# A nanobody against a Marinomonas SCP2 domain

Methionine-rich surfaces are greasy and flexible, so a binder must bury them without having a rigid shape to fit against. This site, on an SCP2 domain-containing protein from an unclassified Marinomonas, also has acidic residues nearby, which are costly to strip of water unless they find polar partners.

Target sequence: MSNSKQVFDSMVERFDAEEADDMEAVFQFELDDADDYHIAINEGACTLAEGEHDDATVTLSMDLETLKDIMSGELDGMAAFMQGKIKADGDIMLATKLNQIFPQ

Starting nanobody: QVQLQESGGGLVQAGGSLRLSCAASGHTSNIVMDGWFRQAPGKEREFVGAISVGDGSQSYADSVKDRFTISRDNAKNTVYLEMNNLKPEDTAVYYCAALRLERGRDGSSEFKLYWGQGTQVTVSS

Here is the predicted structure of the unmutated complex.
């Protein structure tokens, strides 16, 4: 059984509303080895839900270990992209802000 | 269009050191990260390390951590790889890479990865 929900719950608990104050976005996470989740952000608030969102602003594909490493600060998100550990589709500039919005 | 040229490779004995350089030319604005990769004969290209142009933060593969150091001279658009305590398993062609933020014709943004030609490092036992 995948424990991806625990990772996403932890991310949302660390959500930095100030960093996301003017943001309106939907981050779709597609995991190779765990359930998918999406996080909708609207003016300093975020909502986590399982599954696929109809209108994701950016879609990030990775395995669960990569997600854990990024959220723990062990792996830089752009370095992960250079290594091919993350695929991004859509508004990729939003993806560069994940560590600011969801600090460790 | 970005051109990357590595230099500084060569033959060195195990335990020795080398410093690689990678000079970037062309449209070097909007490079956001520089990196080093290596490819040994018959193997896939593997990540060695990277440095962010913005804040200078660095990341490294576990196999080279504490032995290799990446630095960048922003004025020269040049990234360096200091390799210490070299081992025979470090033998490879080393490629520098630059990650550039680009705009498409439709106004979209994308990251594009540019590669150098490679420089051979050979570590003898």
């Amino acid at each position: 059984m995948s424990n991806s929900k625990q990772v996403f719950d932890s991310m949302v608990e660390r959500f930095d509303a100030e960093e996301a104050d003017d943001m309106e976005a939907v981050f779709q996470f597609e995991l190779d080895d765990a359930d998918d989740y999406h996080i909708a952000i609207n003016e300093g608030a975020c909502t986590l839900a399982e599954g696929e969102h109809d209108d994701a602003t950016v879609t990030l594909s990775m395995d669960l270990e990569t997600l854990k490493d990024i959220m723990s600060g062990e792996l830089d998100g752009m370095a992960a992209f250079m290594q091919g550990k993350i695929k991004a589709d859509g508004d990729i500039m939003l993806a560069t802000k994940l560590n600011q919005i969801f600090p460790q | 269009q970005v051109q990357l040229q590595e230099s500084g490779g060569g033959l060195v004995q195990a335990g020795g050191s080398l410093r690689l350089s990678c000079a970037a030319s062309g449209h070097t604005s909007n490079i956001v990260m520089d990196g080093w990769f290596r490819q040994a004969p018959g193997k896939e290209r593997e990540f060695v390390g990277a440095i962010s142009v913005g804040d200078g933060s660095q990341s490294y593969a576990d196999s080279v951590k504490d032995r290799f150091t990446i630095s960048r001279d922003n004025a020269k658009n040049t990234v360096y790889l200091e390799m210490n305590n070299l081992k025979p398993e470090d033998t490879a062609v080393y490629y520098c890479a630059a990650l550039r933020l680009e705009r498409g014709r439709d106004g979209s943004s994308e990251f594009k990865l540019y590669w150098g030609q490679g420089t051979q490092v050979t570590v003898s036992s």

Numbering runs sequentially along each chain, not by an antibody scheme. All structures and binding outcomes here are computed from models, not measured.

Initially, the nanobody's Val32 and Met33 in CDR1 cover the target's Met78, and its framework residues Phe37 and Phe47 meet Met82 and Gln83. CDR3 lays Leu99, Leu101, Phe111 and Leu113 across the target's Phe81, Met82, Ile92, Met93 and Thr96.

## The margins of the hydrophobic patch

The S109N variant, set against the starting design, is predicted to be an equivalent binder. In CDR3, Ser109 grazes the target's Gly90 and Ile92, while asparagine brushes Ile92 and Met93. Neither polar side chain packs firmly, and serine stays.

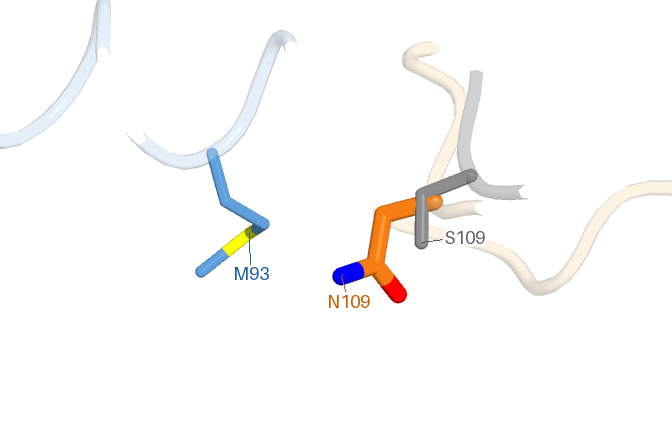
S109N near the target's Met93, with the old side chain gray, the new one orange and target residues blue. These views use one predicted model apiece and draw its polar contacts as dashes; the text follows the consensus of the predictions, so the two can differ.

With D34R, the modelled interaction is essentially undisturbed. Asp34 in CDR1 only skims the target's Met82, and arginine makes no lasting contact, which probably explains why reversing the charge matters so little. The starting design remains the running best.

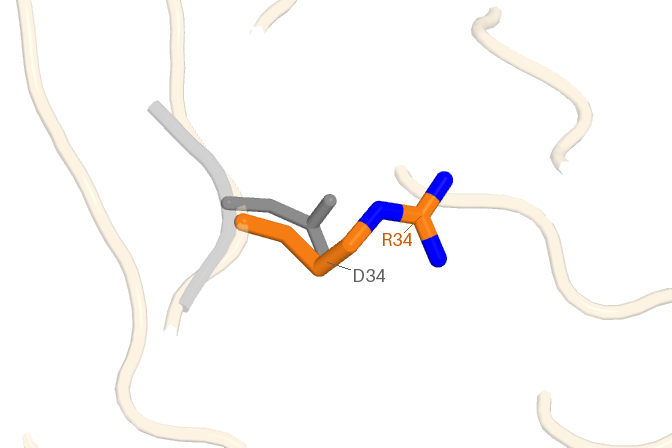
D34R, with no target residue close enough to be drawn.

## CDR2 and the acidic loop

Variant S59Q, scored against the target, shows a predicted gain in affinity. Ser59 in CDR2 hardly reaches the target's Ala79. Glutamine hydrogen-bonds to the backbone of the target's Glu74 and Asp76 and rests against Leu75 and Asp76. Its extra length apparently brings an amide within reach of the loop's main chain. This becomes the running best.

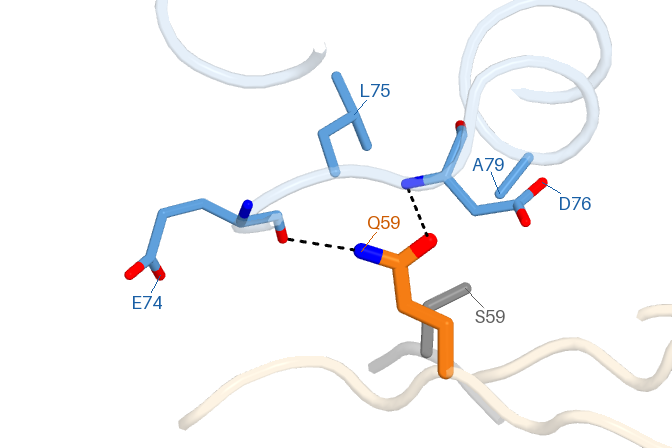
S59Q beside the target's Glu74, Leu75, Asp76 and Ala79.

Applied to this binder, S52G/Q59S/E110V is predicted to be detrimental. Glycine gives up Ser52's faint contact with the target's Met78, and CDR3 position 110 merely grazes Ile92 either way. Losing Gln59's backbone hydrogen bonds is the likeliest cost, given the previous variant. The set is dropped.

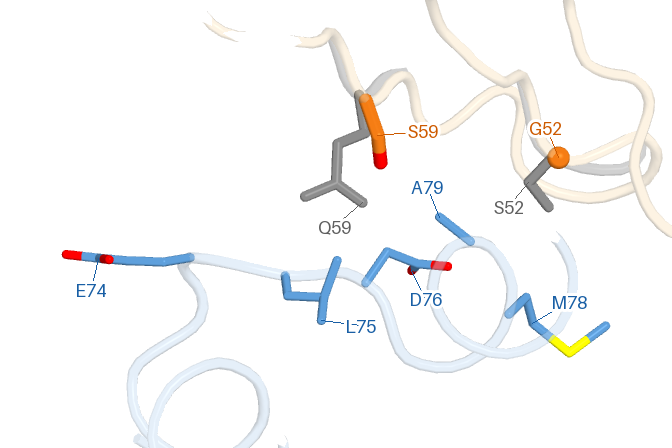
Q59S and S52G with the target's Glu74, Leu75, Asp76, Met78 and Ala79.

## Around Met78 and Met82

The S52W/A97V variant is predicted to be a much weaker binder than the running best and is discarded. Ser52 and CDR3's Ala97 lie just within reach of the target's Met78 and Met82, respectively. With both enlarged, the model finds no reliable binding arrangement. Crowding is plausible, but either mutation could be responsible.

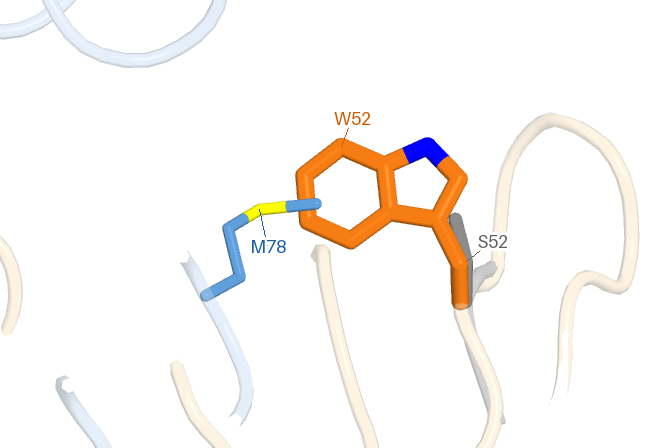
S52W near the target's Met78, with the variant laid onto the earlier design's pose.

A98V leaves the computed interaction about as it was. Alanine and valine at this CDR3 position both touch the target's Met82 only lightly, so the added carbons seem to bury little. Alanine is retained.

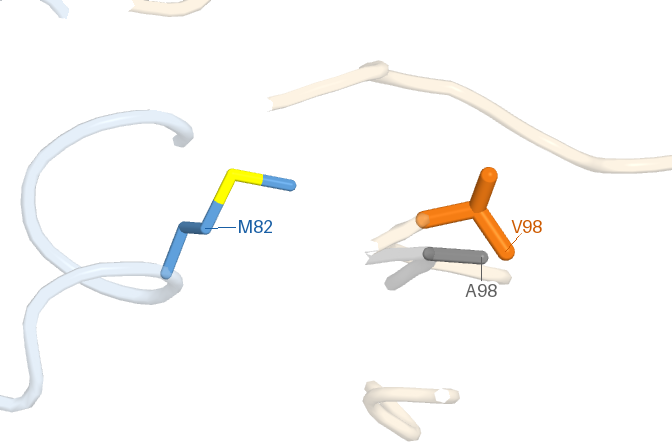
A98V beside the target's Met82.

## CDR3 and the Phe81–Met93 surface

For variant V32L/S108R/S109P, the prediction is a gain in affinity. Leu32 covers the target's Met78 as valine did, and neither serine nor arginine at 108 holds a contact. Pro109 settles against the target's Met93, where serine only skimmed Gly90 and Ile92. Proline's nonpolar ring may suit this surface and stiffen the loop, but its share cannot be separated. All three are carried forward.

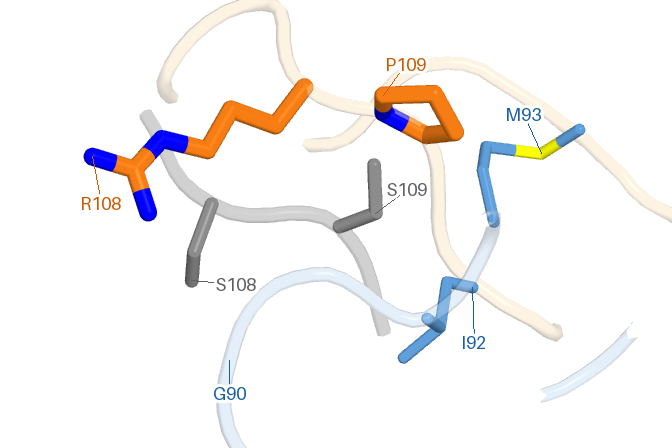
S109P and S108R near the target's Gly90, Ile92 and Met93.

Applied to the running best, M33A/F111L/L113V is predicted to harm binding. Ala33 keeps the target's Met78 but releases Ala79 and Met82, while Leu111 keeps Phe81 and Ile92 but loses Thr96. Val113 adds the target's Phe81 to its Met82 contact, and the binder's Phe47 picks up Ala79. Shrinking three hydrophobic side chains together may leave looser packing, though none can be singled out. The variant is set aside.

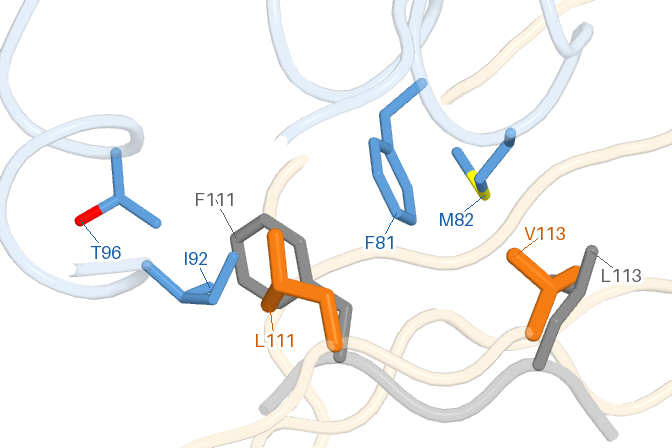
F111L and L113V with the target's Phe81, Met82, Ile92 and Thr96.

Set against the running best, S57R/L101Y is predicted to be a stronger binder and takes its place. Ser57 in CDR2 has no stable partner, whereas arginine forms a salt bridge with the target's Asp76. Tyr101 spans the target's Ile92 and Met93, where leucine reached only Met93. The binder's Arg108 now pairs with Asp89, and Phe111 gains a Met93 contact as Pro109 loses one. Charge pairing and broader aromatic coverage could both contribute.

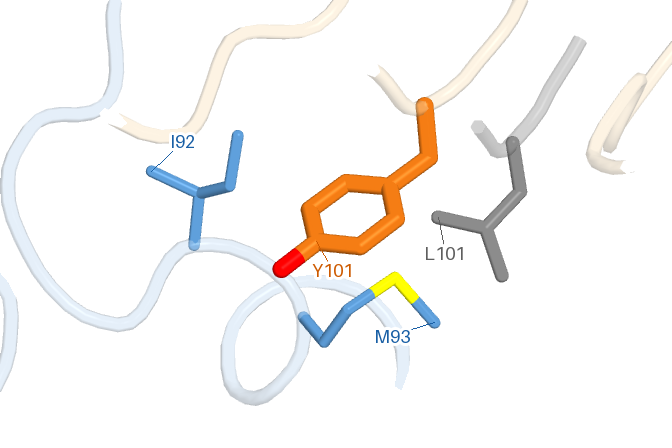
L101Y beside the target's Ile92 and Met93.

Due to L32V/Q59M/F111D, the modelled interaction is severely undermined. The pose shifts, and position 32 moves from the target's Met78 to Ile92 and Met93. Met59 lies against Asp76 and Ala79 but lacks glutamine's hydrogen bonds. Asp111 keeps Ile92 but leaves the target's Phe81 and Met93 for Lys87 and a hydrogen bond to Ala88's backbone. A carboxylate probably fits poorly where an aromatic ring sat, although the three effects are entangled. None is kept.

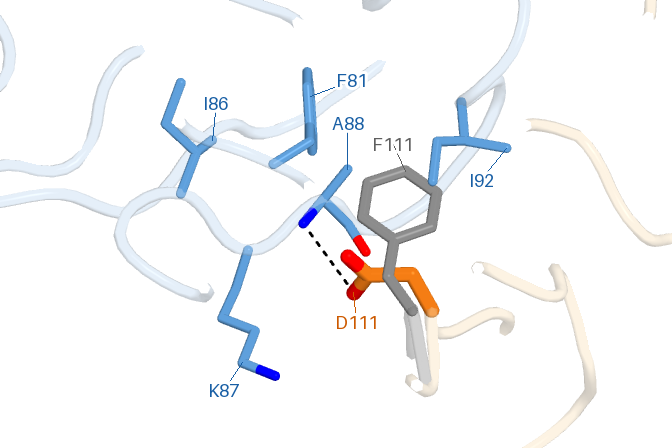
F111D with the target's Phe81, Ile86, Lys87, Ala88 and Ile92, the old binder laid onto the new pose.

## The side chains surrounding Met82

Variant G35N brings a large predicted loss in affinity. Gly35, at the end of CDR1, just touches the target's Met82, and asparagine yields no dependable pose. There may be no room for a side chain here, or the fold may need glycine, which stays.

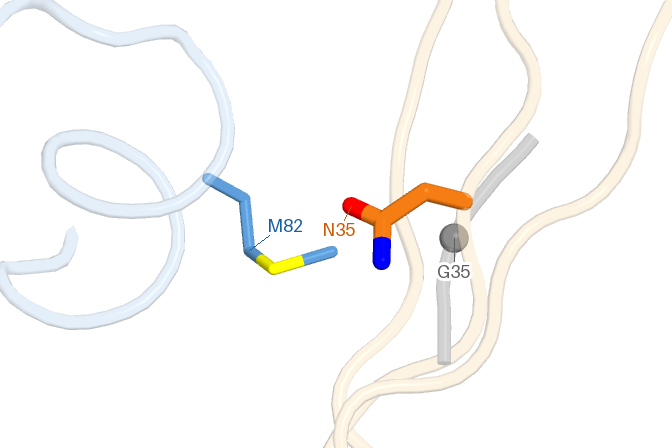
G35N near the target's Met82.

In this binder, L99V/F111W/L113N is predicted to be detrimental. Val99 preserves leucine's contacts with the target's Phe81 and Met82. Trp111 adds Met78 and Ala88 but loses Met93, and polar Asn113 moves from Met82 to Phe81, while the binder's Ala97 closes on Met82. A ring that touches more residues evidently does not guarantee a better design, and the running best stands.

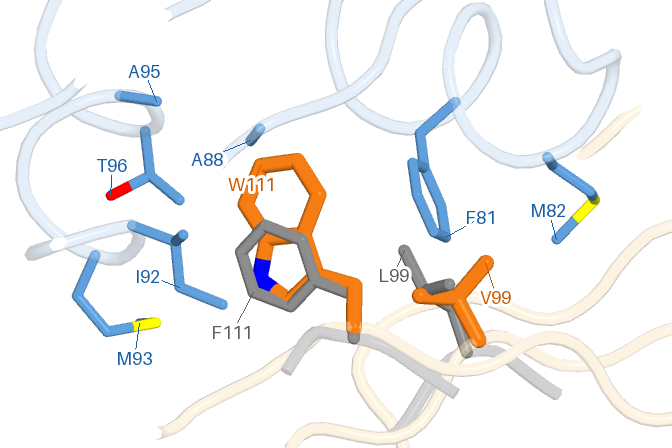
F111W and L99V among the target's Phe81, Met82, Ala88, Ile92, Met93, Ala95 and Thr96.

The L32V/L113F variant is predicted to bind far more weakly than the running best and is dropped. Val32 now scarcely reaches the target's Met78, while Phe113 meets Met82 as leucine did. The binder's Phe37, Leu99 and Tyr101 lose their contacts with Gln83, Met82 and Ile92, respectively. The bulkier ring may prop the surfaces apart, or the shorter valine may loosen the fit.

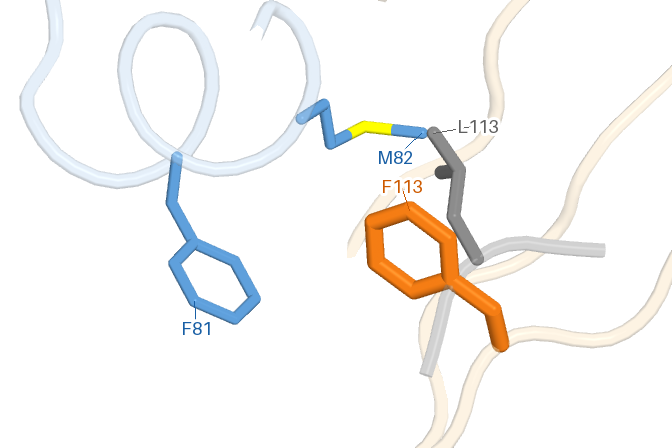
L113F beside the target's Phe81 and Met82.

Due to A97F, the computed interaction is badly undermined. The nanobody adopts a different pose, with Phe97 grazing the target's Met78 instead of Met82. This single mutation suggests that space at position 97 is tight, consistent with S52W/A97V. Alanine remains.

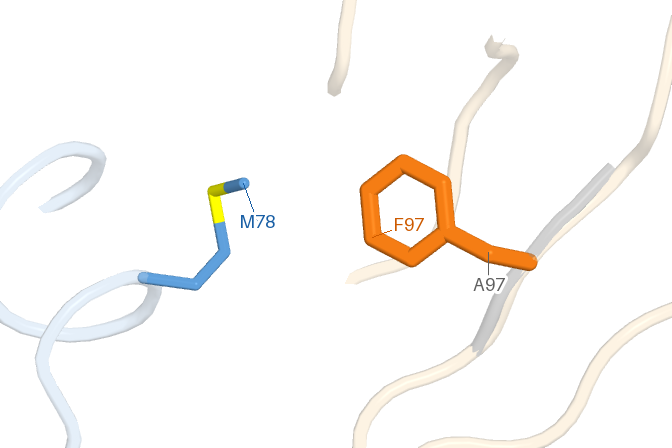
A97F near the target's Met78, with the old binder laid onto the new pose.

## CDR1, Met78 and the neighbouring contacts

Variant L32P, scored against the target, shows a predicted loss in affinity. Proline still sits on the target's Met78, but the binder's Phe111 loses Met93. The local contacts do not explain the result, though proline may distort CDR1. Leucine is kept.

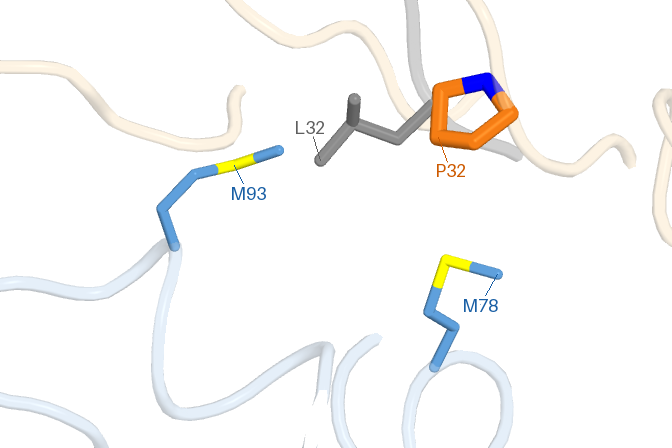
L32P with the target's Met78 and Met93.

Applied alone, M33A is predicted to be beneficial and gives a new running best. Alanine retains the target's Met78 while giving up Ala79 and Met82, and the binder's Phe37 loses Gln83. In exchange, the binder's Ala50 meets Ala79, Ser52 hydrogen-bonds to Asp76, and Arg57 lies against Asp76. Removing bulk seems to let CDR2 settle closer. The earlier loss with M33A/F111L/L113V may therefore reflect the other two mutations, although the background differed.

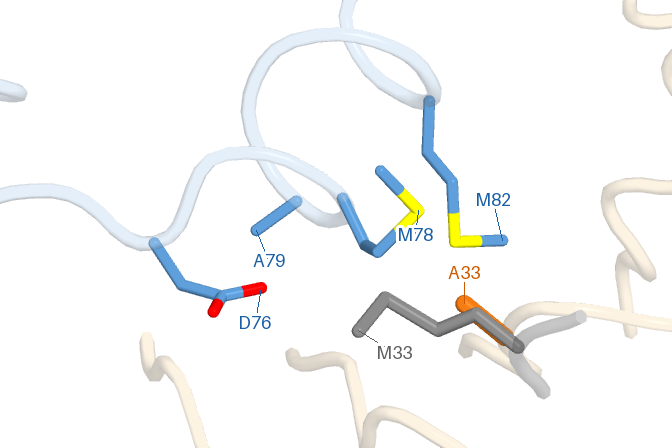
M33A with the target's Asp76, Met78, Ala79 and Met82.

The S52V/R57S/F111V variant is predicted to be a far weaker binder than the running best. Val52 trades a hydrogen bond with the target's Asp76 for contact with Met78. Ser57 loses arginine's hold on Asp76 and its hydrogen bond to Gly73's backbone. Val111 keeps only the target's Ile92, which the binder's Tyr101 and Pro109 both release. Polar and hydrophobic contacts erode together, so no one mutation takes the blame, and none is kept.

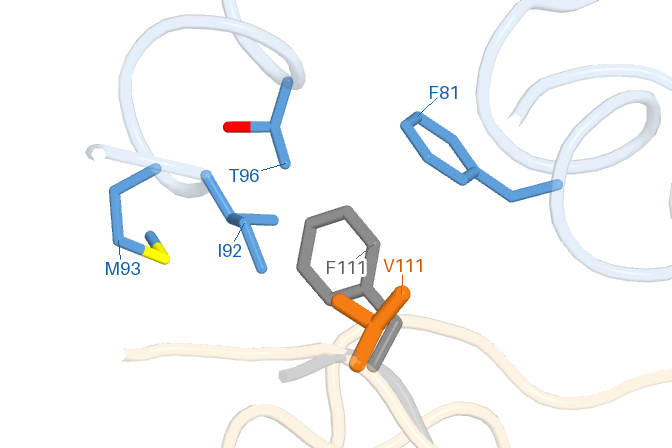
F111V with the target's Phe81, Ile92, Met93 and Thr96.

## What this target wants from a binder

The best design overall carries V32L/M33A/S57R/S59Q/L101Y/S108R/S109P. It has a confidently modelled interface and is predicted to bind far better than the starting nanobody.

Final sequence: QVQLQESGGGLVQAGGSLRLSCAASGHTSNILADGWFRQAPGKEREFVGAISVGDGRQQYADSVKDRFTISRDNAKNTVYLEMNNLKPEDTAVYYCAALRYERGRDGRPEFKLYWGQGTQVTVSS

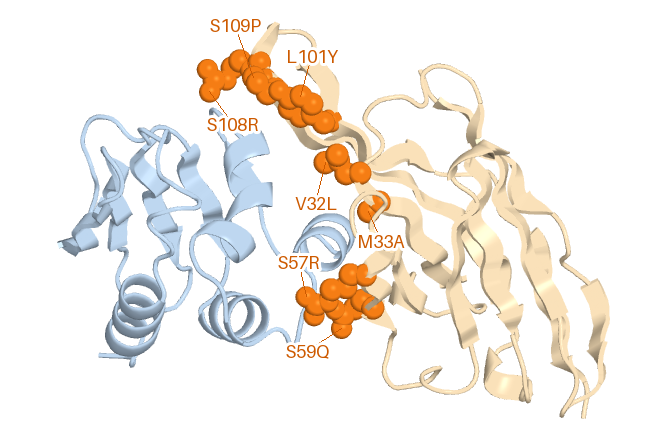
The final complex, with the target pale blue, the binder pale orange and side chains that differ from the start as orange spheres.

The predictions favor a closely fitted hydrophobic centre. The binder's Leu32 and small Ala33 cover the target's Met78, while Phe37, Leu99 and Leu113 surround Met82. Its Tyr101, Pro109 and Phe111 cover the target's Ile92, with the two aromatics extending to Met93 and Phe111 also reaching Phe81. Every variant replacing Phe111 or Leu113 fares worse, though always with other mutations present.

At the rim, the predictions favor polar side chains that reach a partner. The binder's Gln59 and Arg57 hydrogen-bond to the backbone of the target's Gly73–Asp76 loop, Ser52 bonds to Asp76, and Arg108 pairs with Asp89. Of these, only Gln59 has its benefit shown by a single mutation.

The models argue against enlarging the binder's Gly35 or Ala97, putting proline at 32, or stripping hydrogen-bonding groups from CDR2. Near the target's methionines, fit appears to count for more than added bulk.